Engineer: The target is a DUF3558 domain-containing protein from Micromonospora: MPAGANGGGSDGDGIDEGSGGNAAIPSCPFTPERASEIVGRAMHADGNCLFRDGNGVAILTVTLASELAGSATFAYSREQAGKRYEGVAAVDKGDQGYLAAGETEAEAVVISGAGAFTVQISSFASDAAANEALLRKLIAAIPG

The starting design is an 86-residue minibinder: DERQRRLYRLKLEEAKDQIREQFRLYLRYWRRERGRPRRKAERAIASFLRWLRRRAGEEFLEEFLEHFEDDEDFRAFLEENPDVLQ

Backbone model:
Amino acid sequence: MPAGANGGGSDGDGIDEGSGGNAAIPSCPFTPERASEIVGRAMHADGNCLFRDGNGVAILTVTLASELAGSATFAYSREQAGKRYEGVAAVDKGDQGYLAAGETEAEAVVISGAGAFTVQISSFASDAAANEALLRKLIAAIPG
Amino acid sequence: DERQRRLYRLKLEEAKDQIREQFRLYLRYWRRERGRPRRKAERAIASFLRWLRRRAGEEFLEEFLEHFEDDEDFRAFLEENPDVLQ
Repeated sequence: MPAGANGGGSDGDGIDEGSGGNAAIPSCPFTPERASEIVGRAMHADGNCLFRDGNGVAILTVTLASELAGSATFAYSREQAGKRYEGVAAVDKGDQGYLAAGETEAEAVVISGAGAFTVQISSFASDAAANEALLRKLIAAIPG
Repeated sequence: DERQRRLYRLKLEEAKDQIREQFRLYLRYWRRERGRPRRKAERAIASFLRWLRRRAGEEFLEEFLEHFEDDEDFRAFLEENPDVLQ
């Protein structure tokens, strides 16, 4: 989880917008085989879109939400990321997205018509640049 | 701000099994490691708990931690990090 984690999430109190966003919650975008290819080492699925290496040190999670819920919480989520990480970068994936990486953990949020995906990695690398590079590979593989 | 916190809490309730397992895995990792990796795990755990409180509120954090009140790894973590919830 990022330097304290992500709370994956879903629908909230954005009722007055009458959103045109998709309310369906997407499926996990990774298989253990695909996660292993991207990460470069064997990853095992623990369920709920959570993957770990053989000794449980490196953890990849994707929290799944509808496009609607993701859009309703995006600005808040990005603001909270700015309080935990030294920087938050916009990403080109999806309709809305950001990435924030620290030395031990990193998070990315991507929202599109396919849904809202919060991707968190922990203990894969020992520096922020490496964690950012890995997250960029992971989000490139997300639908949308 | 309170509205956004309520929305985020509802979002976390849907993912609570996932978040609980993630926290448990972090505790196991912390328990196994020594030196720098252990210190990194301590910081990640502390940040996660403070993040929960900040985004979802004190009540949610207390309910989340009740799940781990008898967990040996969590108790050991609190012994070494008594100020983590301050």

How does it sit?

Analyst: All structures and binding effects here are computed predictions, not laboratory measurements. The binder's first helix runs from target Tyr76 and Thr73 across strand residues Thr61 and Leu50 to Val57. Its second meets the target helix bearing Gln80 and Arg84.

Engineer: Rate aspartate in place of the binder's Trp51.

Analyst: Highly beneficial, the prediction says. On the second helix, tryptophan only grazes target Arg84, whereas aspartate rests against it in a salt bridge. Charge pairing probably drives the gain, though the pose also shifts, adding hydrogen bonds to target Thr63 and Thr118. This becomes the working design.

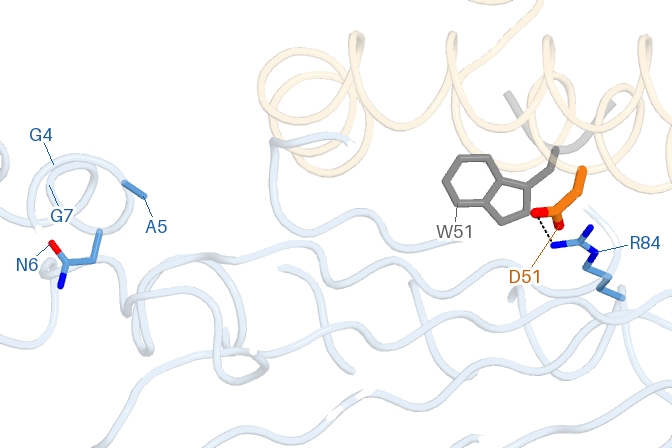
Aspartate in place of Trp51 near target Arg84, with the old side chain gray, the new orange and target residues blue. In every panel, a dashed line is a polar contact in that particular model; some don't hold up in repeat predictions, and the text doesn't count them.

Engineer: Would threonine in place of Asp17, phenylalanine in place of Tyr26 and tyrosine in place of Lys40 be preferred?

Analyst: No, the working design is predicted to bind far better, and the variant has no reliable pose. Asp17 hardly engages, but Tyr26 hydrogen-bonds to target Glu105 and Ser122, and Lys40 to the target backbone at Phe124 and Ser126. Losing either set could matter.

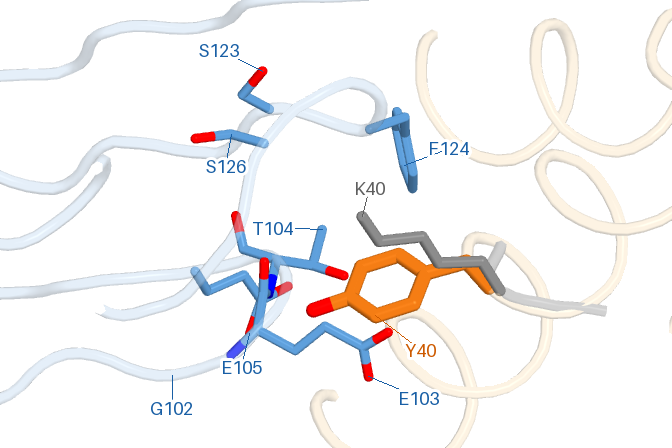
Tyrosine in place of Lys40, overlaid on the earlier pose near target Phe124 and Ser126.

Engineer: Does leucine in place of Lys40 alone leave binding unchanged?

Analyst: No, predicted binding falls sharply, with no dependable pose. Leucine lacks the amine this second-helix lysine offers the target loop's backbone, a likely cause.

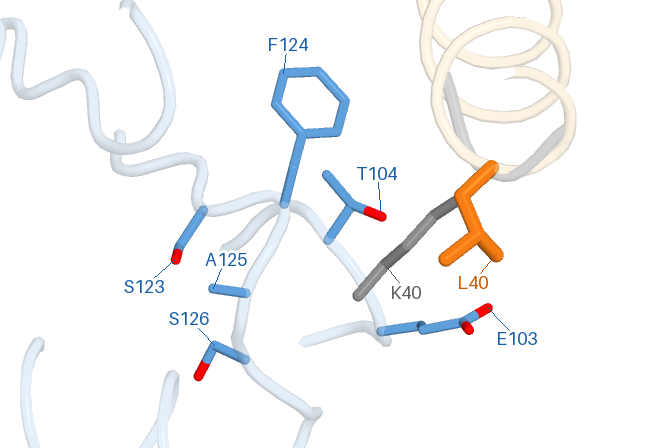
Leucine in place of Lys40, overlaid on the earlier pose near target Glu103 and Phe124.

Engineer: Is binding preserved, improved or reduced with asparagine in place of Tyr26?

Analyst: Greatly reduced in the prediction, and the placement is uncertain. Besides hydrogen bonding, this first-helix tyrosine lies against target Ile59 and Phe124. Asparagine is probably too small for both jobs.

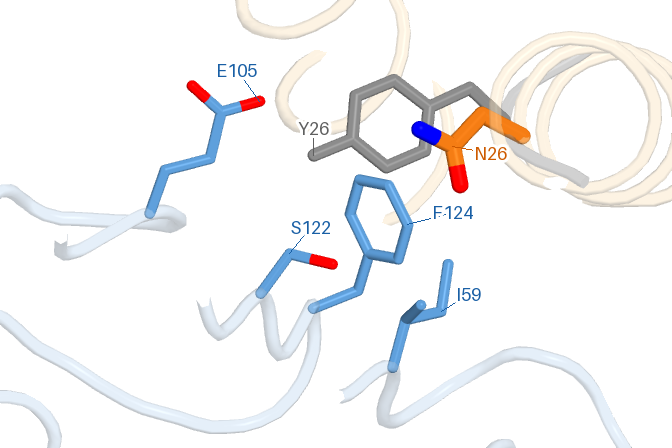
Asparagine in place of Tyr26, overlaid on the earlier pose near target Glu105 and Ser122.

Engineer: Choose a label for tryptophan in place of Ser47: beneficial, detrimental or neutral.

Analyst: Detrimental, as modelled. The second helix trades a hydrogen bond to target Arg84 for packing, and binder Arg43 loses its salt bridge to target Glu103. A small polar residue seems to fit better.

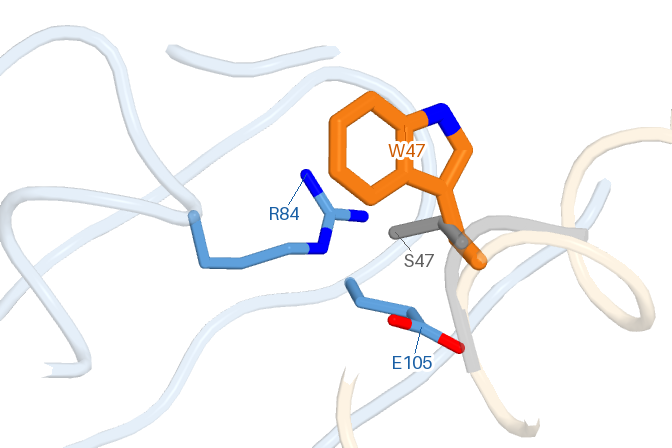
Tryptophan in place of Ser47, near target Arg84 and Glu105.

Engineer: Rate glycine in place of Glu14, arginine in place of Gln22 and arginine in place of Phe48.

Analyst: Beneficial, by prediction. Position 14 makes no lasting contact either way, but the other two scarcely reached the target before. Now first-helix Arg22 hydrogen-bonds to target Thr61 and the backbone of Gln120 and Ile121. Second-helix Arg48 forms a salt bridge with target Glu105, despite the target's positive Arg84 nearby. No mutation earns sole credit, and all three join the working design.

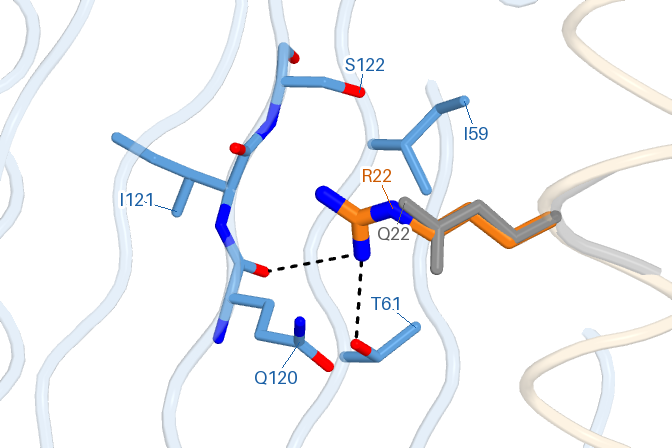
Arginine in place of Gln22, near target Thr61, Gln120 and Ile121.

Engineer: Would lysine in place of Arg22, lysine in place of Leu25 and serine in place of Ala44 be preferred?

Analyst: No, expected binding is far weaker. Lys22 keeps target Thr61 but exchanges Gln120 and Ile121 for Val62 and Thr63. Position 25 gives up packing against target Arg52 and Ile59 for hydrogen bonds, while 44 leaves target Thr104 to bond with Glu105. The pose shifts and binder Gln18 loses its bonds to the target backbone, apparently outweighing the new ones.

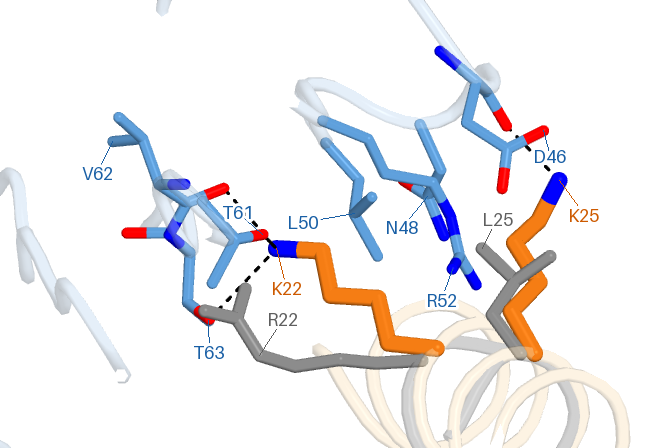
Lysines in place of Arg22 and Leu25 near target Arg52 and Thr61, with the old binder overlaid on the new pose.

Engineer: Does asparagine in place of Lys11 leave binding unchanged?

Analyst: Yes, roughly, as computed. This first-helix position switches its hydrogen bond from target Thr118 to Thr73, plausibly an even trade. Lys11 stays.

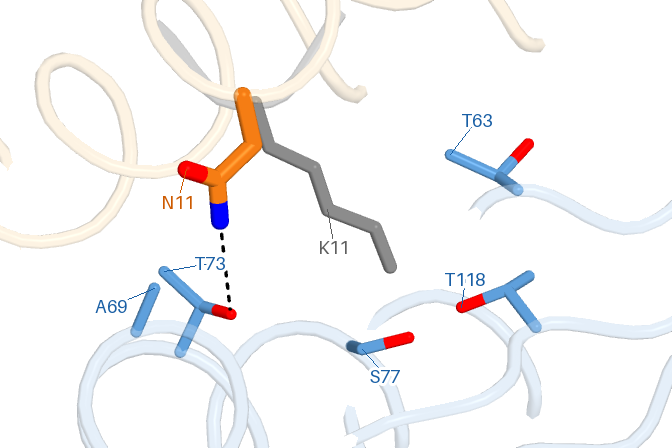
Asparagine in place of Lys11, near target Thr73 and Thr118.

Engineer: Is binding preserved, improved or reduced with arginine in place of Tyr29?

Analyst: Predicted to be preserved. Late in the first helix, arginine still touches target Val57 and swaps packing against Phe124 for a hydrogen bond to Ser123, which may compensate. Tyr29 stays.

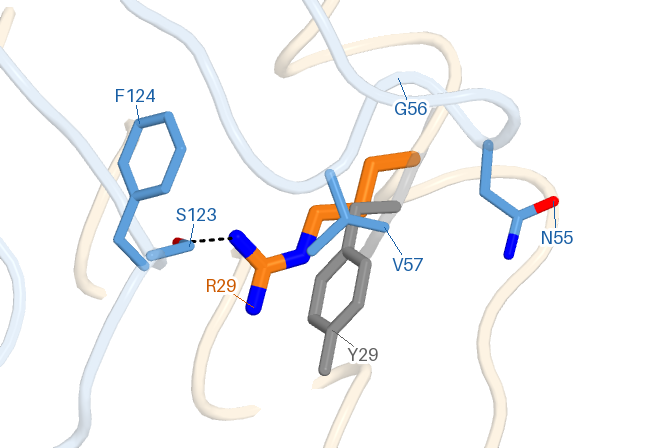
Arginine in place of Tyr29, near target Val57 and Ser123.

Engineer: Choose a label for phenylalanine in place of Leu7, histidine in place of Leu25 and phenylalanine in place of Tyr29.

Analyst: Neutral in the prediction, so none is kept. Position 7 remains peripheral. His25 leaves target Arg52 to lie along Gly56 through Ile59, and Phe29 keeps target Phe124 but not Val57. This patch seems to accept alternative packing.

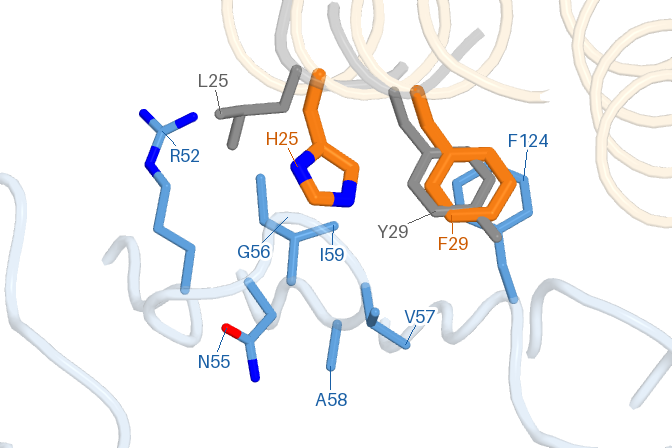
Histidine in place of Leu25 and phenylalanine in place of Tyr29, near target Ile59 and Phe124.

Engineer: Rate arginine in place of Gln4.

Analyst: Most likely neutral, as modelled. It keeps contact with target Tyr76 and adds a salt bridge to Glu79. Early in the first helix, that pair may be too exposed to water to help. Gln4 stays.

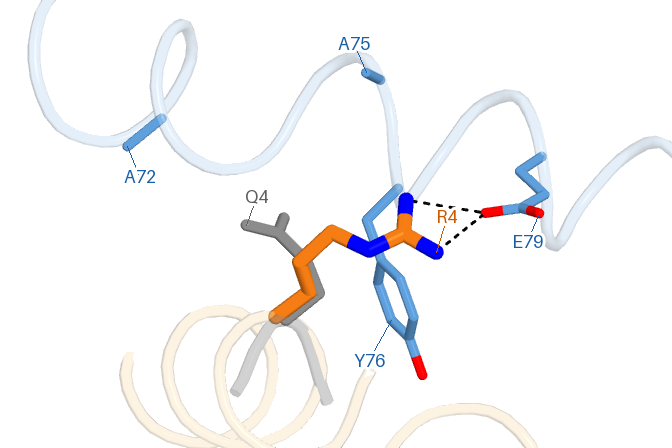
Arginine in place of Gln4, near target Tyr76 and Glu79.

Engineer: Would glycine in place of Arg22 be preferred?

Analyst: No, the working design is expected to bind better. The hydrogen bonds to target Thr61, Gln120 and Ile121 disappear, and flexible glycine may also loosen the helix.

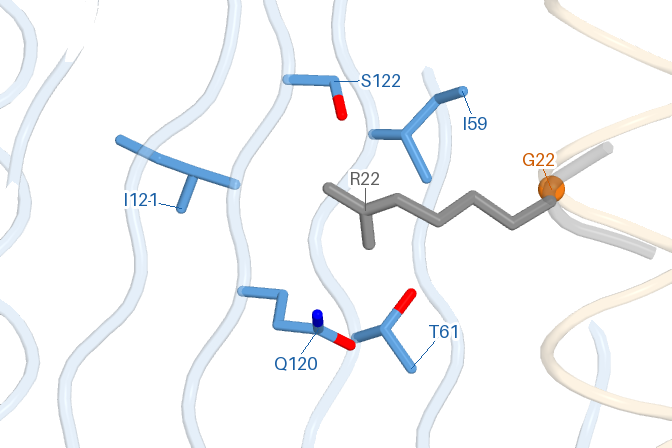
Glycine in place of Arg22, near target Thr61 and Gln120.

Engineer: Does tyrosine in place of Arg55 leave binding unchanged?

Analyst: No, computed binding goes down. This second-helix position loses its salt bridge to target Glu107, and the ring settles against Gln80, Lys83 and Arg84. Binder Asp51 also loses its bridge to target Arg84, perhaps disturbed by the ring.

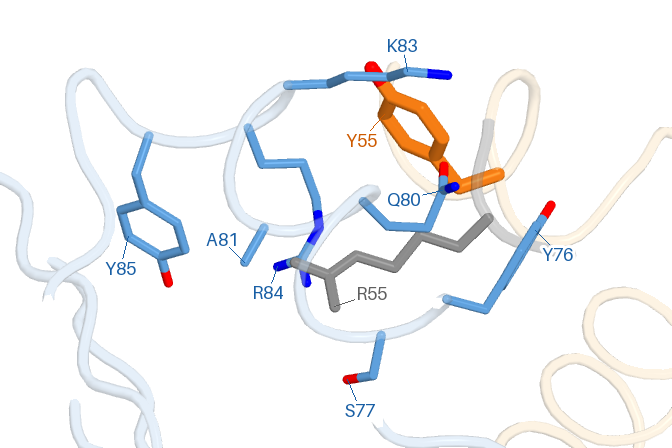
Tyrosine in place of Arg55, near target Gln80, Lys83 and Arg84.

Engineer: Is binding preserved, improved or reduced with glutamate in place of Arg22, leucine in place of Tyr29 and asparagine in place of Asp51?

Analyst: Predicted binding is greatly reduced, and the pose moves. Glu22 holds target Thr61 but not Gln120 or Ile121, Leu29 loses target Val57 and Phe124, and uncharged Asn51 forfeits the bridge to target Arg84. Their separate costs are unclear.

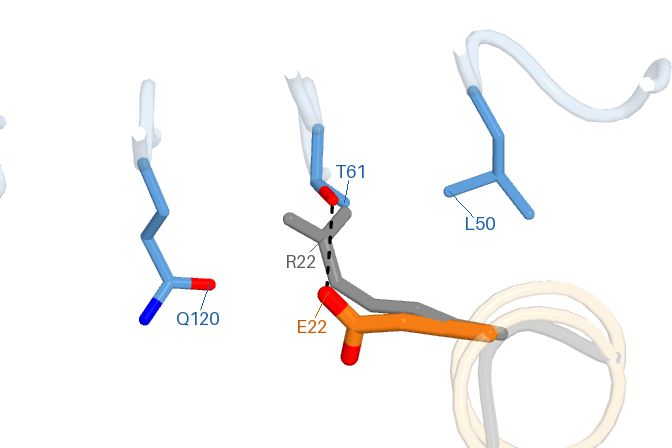
Glutamate in place of Arg22 near target Leu50 and Thr61, with the old binder overlaid on the new pose.

Engineer: Choose a label for aspartate in place of Glu58.

Analyst: Neutral, as computed. Neither acid steadily contacts the target from the third helix. Glu58 stays.

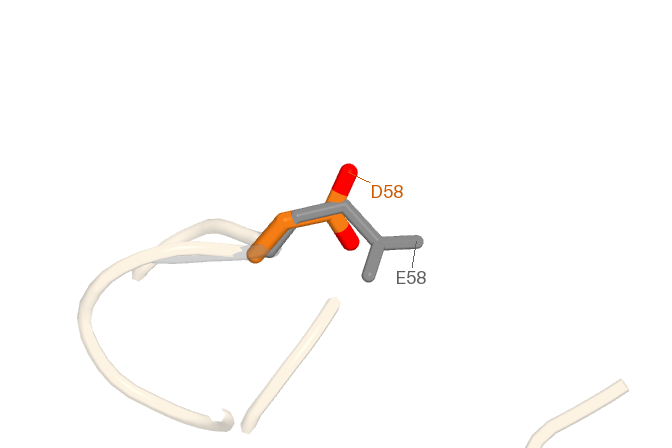
Aspartate in place of Glu58, with no target residue close enough to draw.

Engineer: Rate valine in place of Arg5, asparagine in place of Tyr26 and glutamine in place of Asp51.

Analyst: Harmful, the prediction suggests. Val5 gains packing against target Tyr76. Asn26 keeps target Ser122 and Phe124 but loses Ile59 and Glu105, while Gln51 offers target Arg84 a hydrogen bond without charge pairing. Those two changes plausibly dominate.

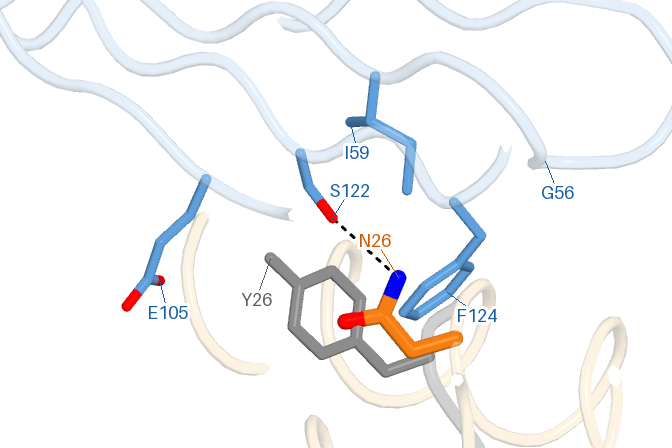
Asparagine in place of Tyr26, near target Ser122 and Phe124.

Engineer: Would asparagine in place of Asp17, alanine in place of Arg22 and methionine in place of Arg55 be preferred?

Analyst: No, neither design is predicted to bind better. Position 17 still only brushes target Asn48, and Ala22 loses arginine's hydrogen bonds. Met55 keeps target Tyr76 and Gln80, shedding both the Glu107 bridge and a like charge beside Arg84. New packing against target Thr63 and Leu50 may compensate, but the contacts don't fully explain the tie.

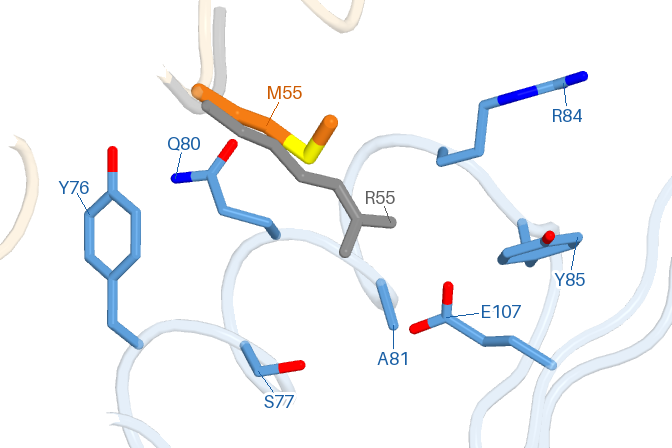
Methionine in place of Arg55, near target Gln80, Arg84 and Glu107.

Engineer: Which design ranks highest overall?

Analyst: The working design, with glycine in place of Glu14, arginine in place of both Gln22 and Phe48, and aspartate in place of Trp51. Its interface is confidently modelled, and it is predicted to bind far better than the start: DERQRRLYRLKLEGAKDQIRERFRLYLRYWRRERGRPRRKAERAIASRLRDLRRRAGEEFLEEFLEHFEDDEDFRAFLEENPDVLQ

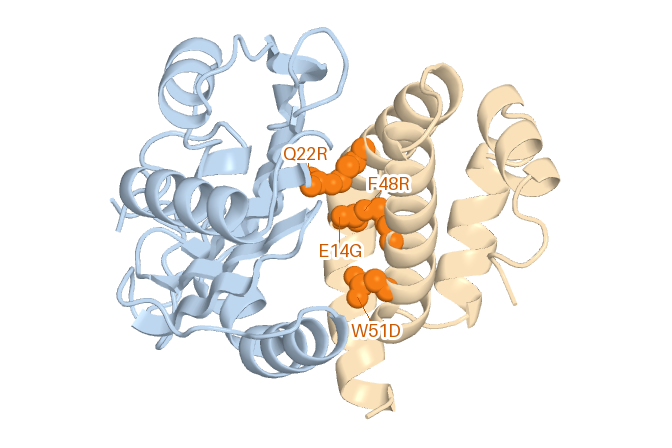
The final complex, with the target pale blue, the binder pale orange and side chains differing from the start as orange spheres.

Engineer: What does this target want from a binder?

Analyst: The predictions favor aspartate at binder position 51 facing target Arg84, lysine at 40 reaching the target backbone around Ser126, and tyrosine at 26 combining packing with bonds to target Glu105 and Ser122. They also favor arginines at 22 and 48, though that gain comes jointly with glycine at 14, and alanine at 22 is tolerated in one combination. Binder positions 4, 11, 29 and 58 allow some variety.

They disfavor leucine at 40, asparagine at 26, glycine at 22, tryptophan at 47 and tyrosine at 55. An extra hydrogen bond or salt bridge does not by itself improve predicted binding, so weigh each against the contacts it displaces.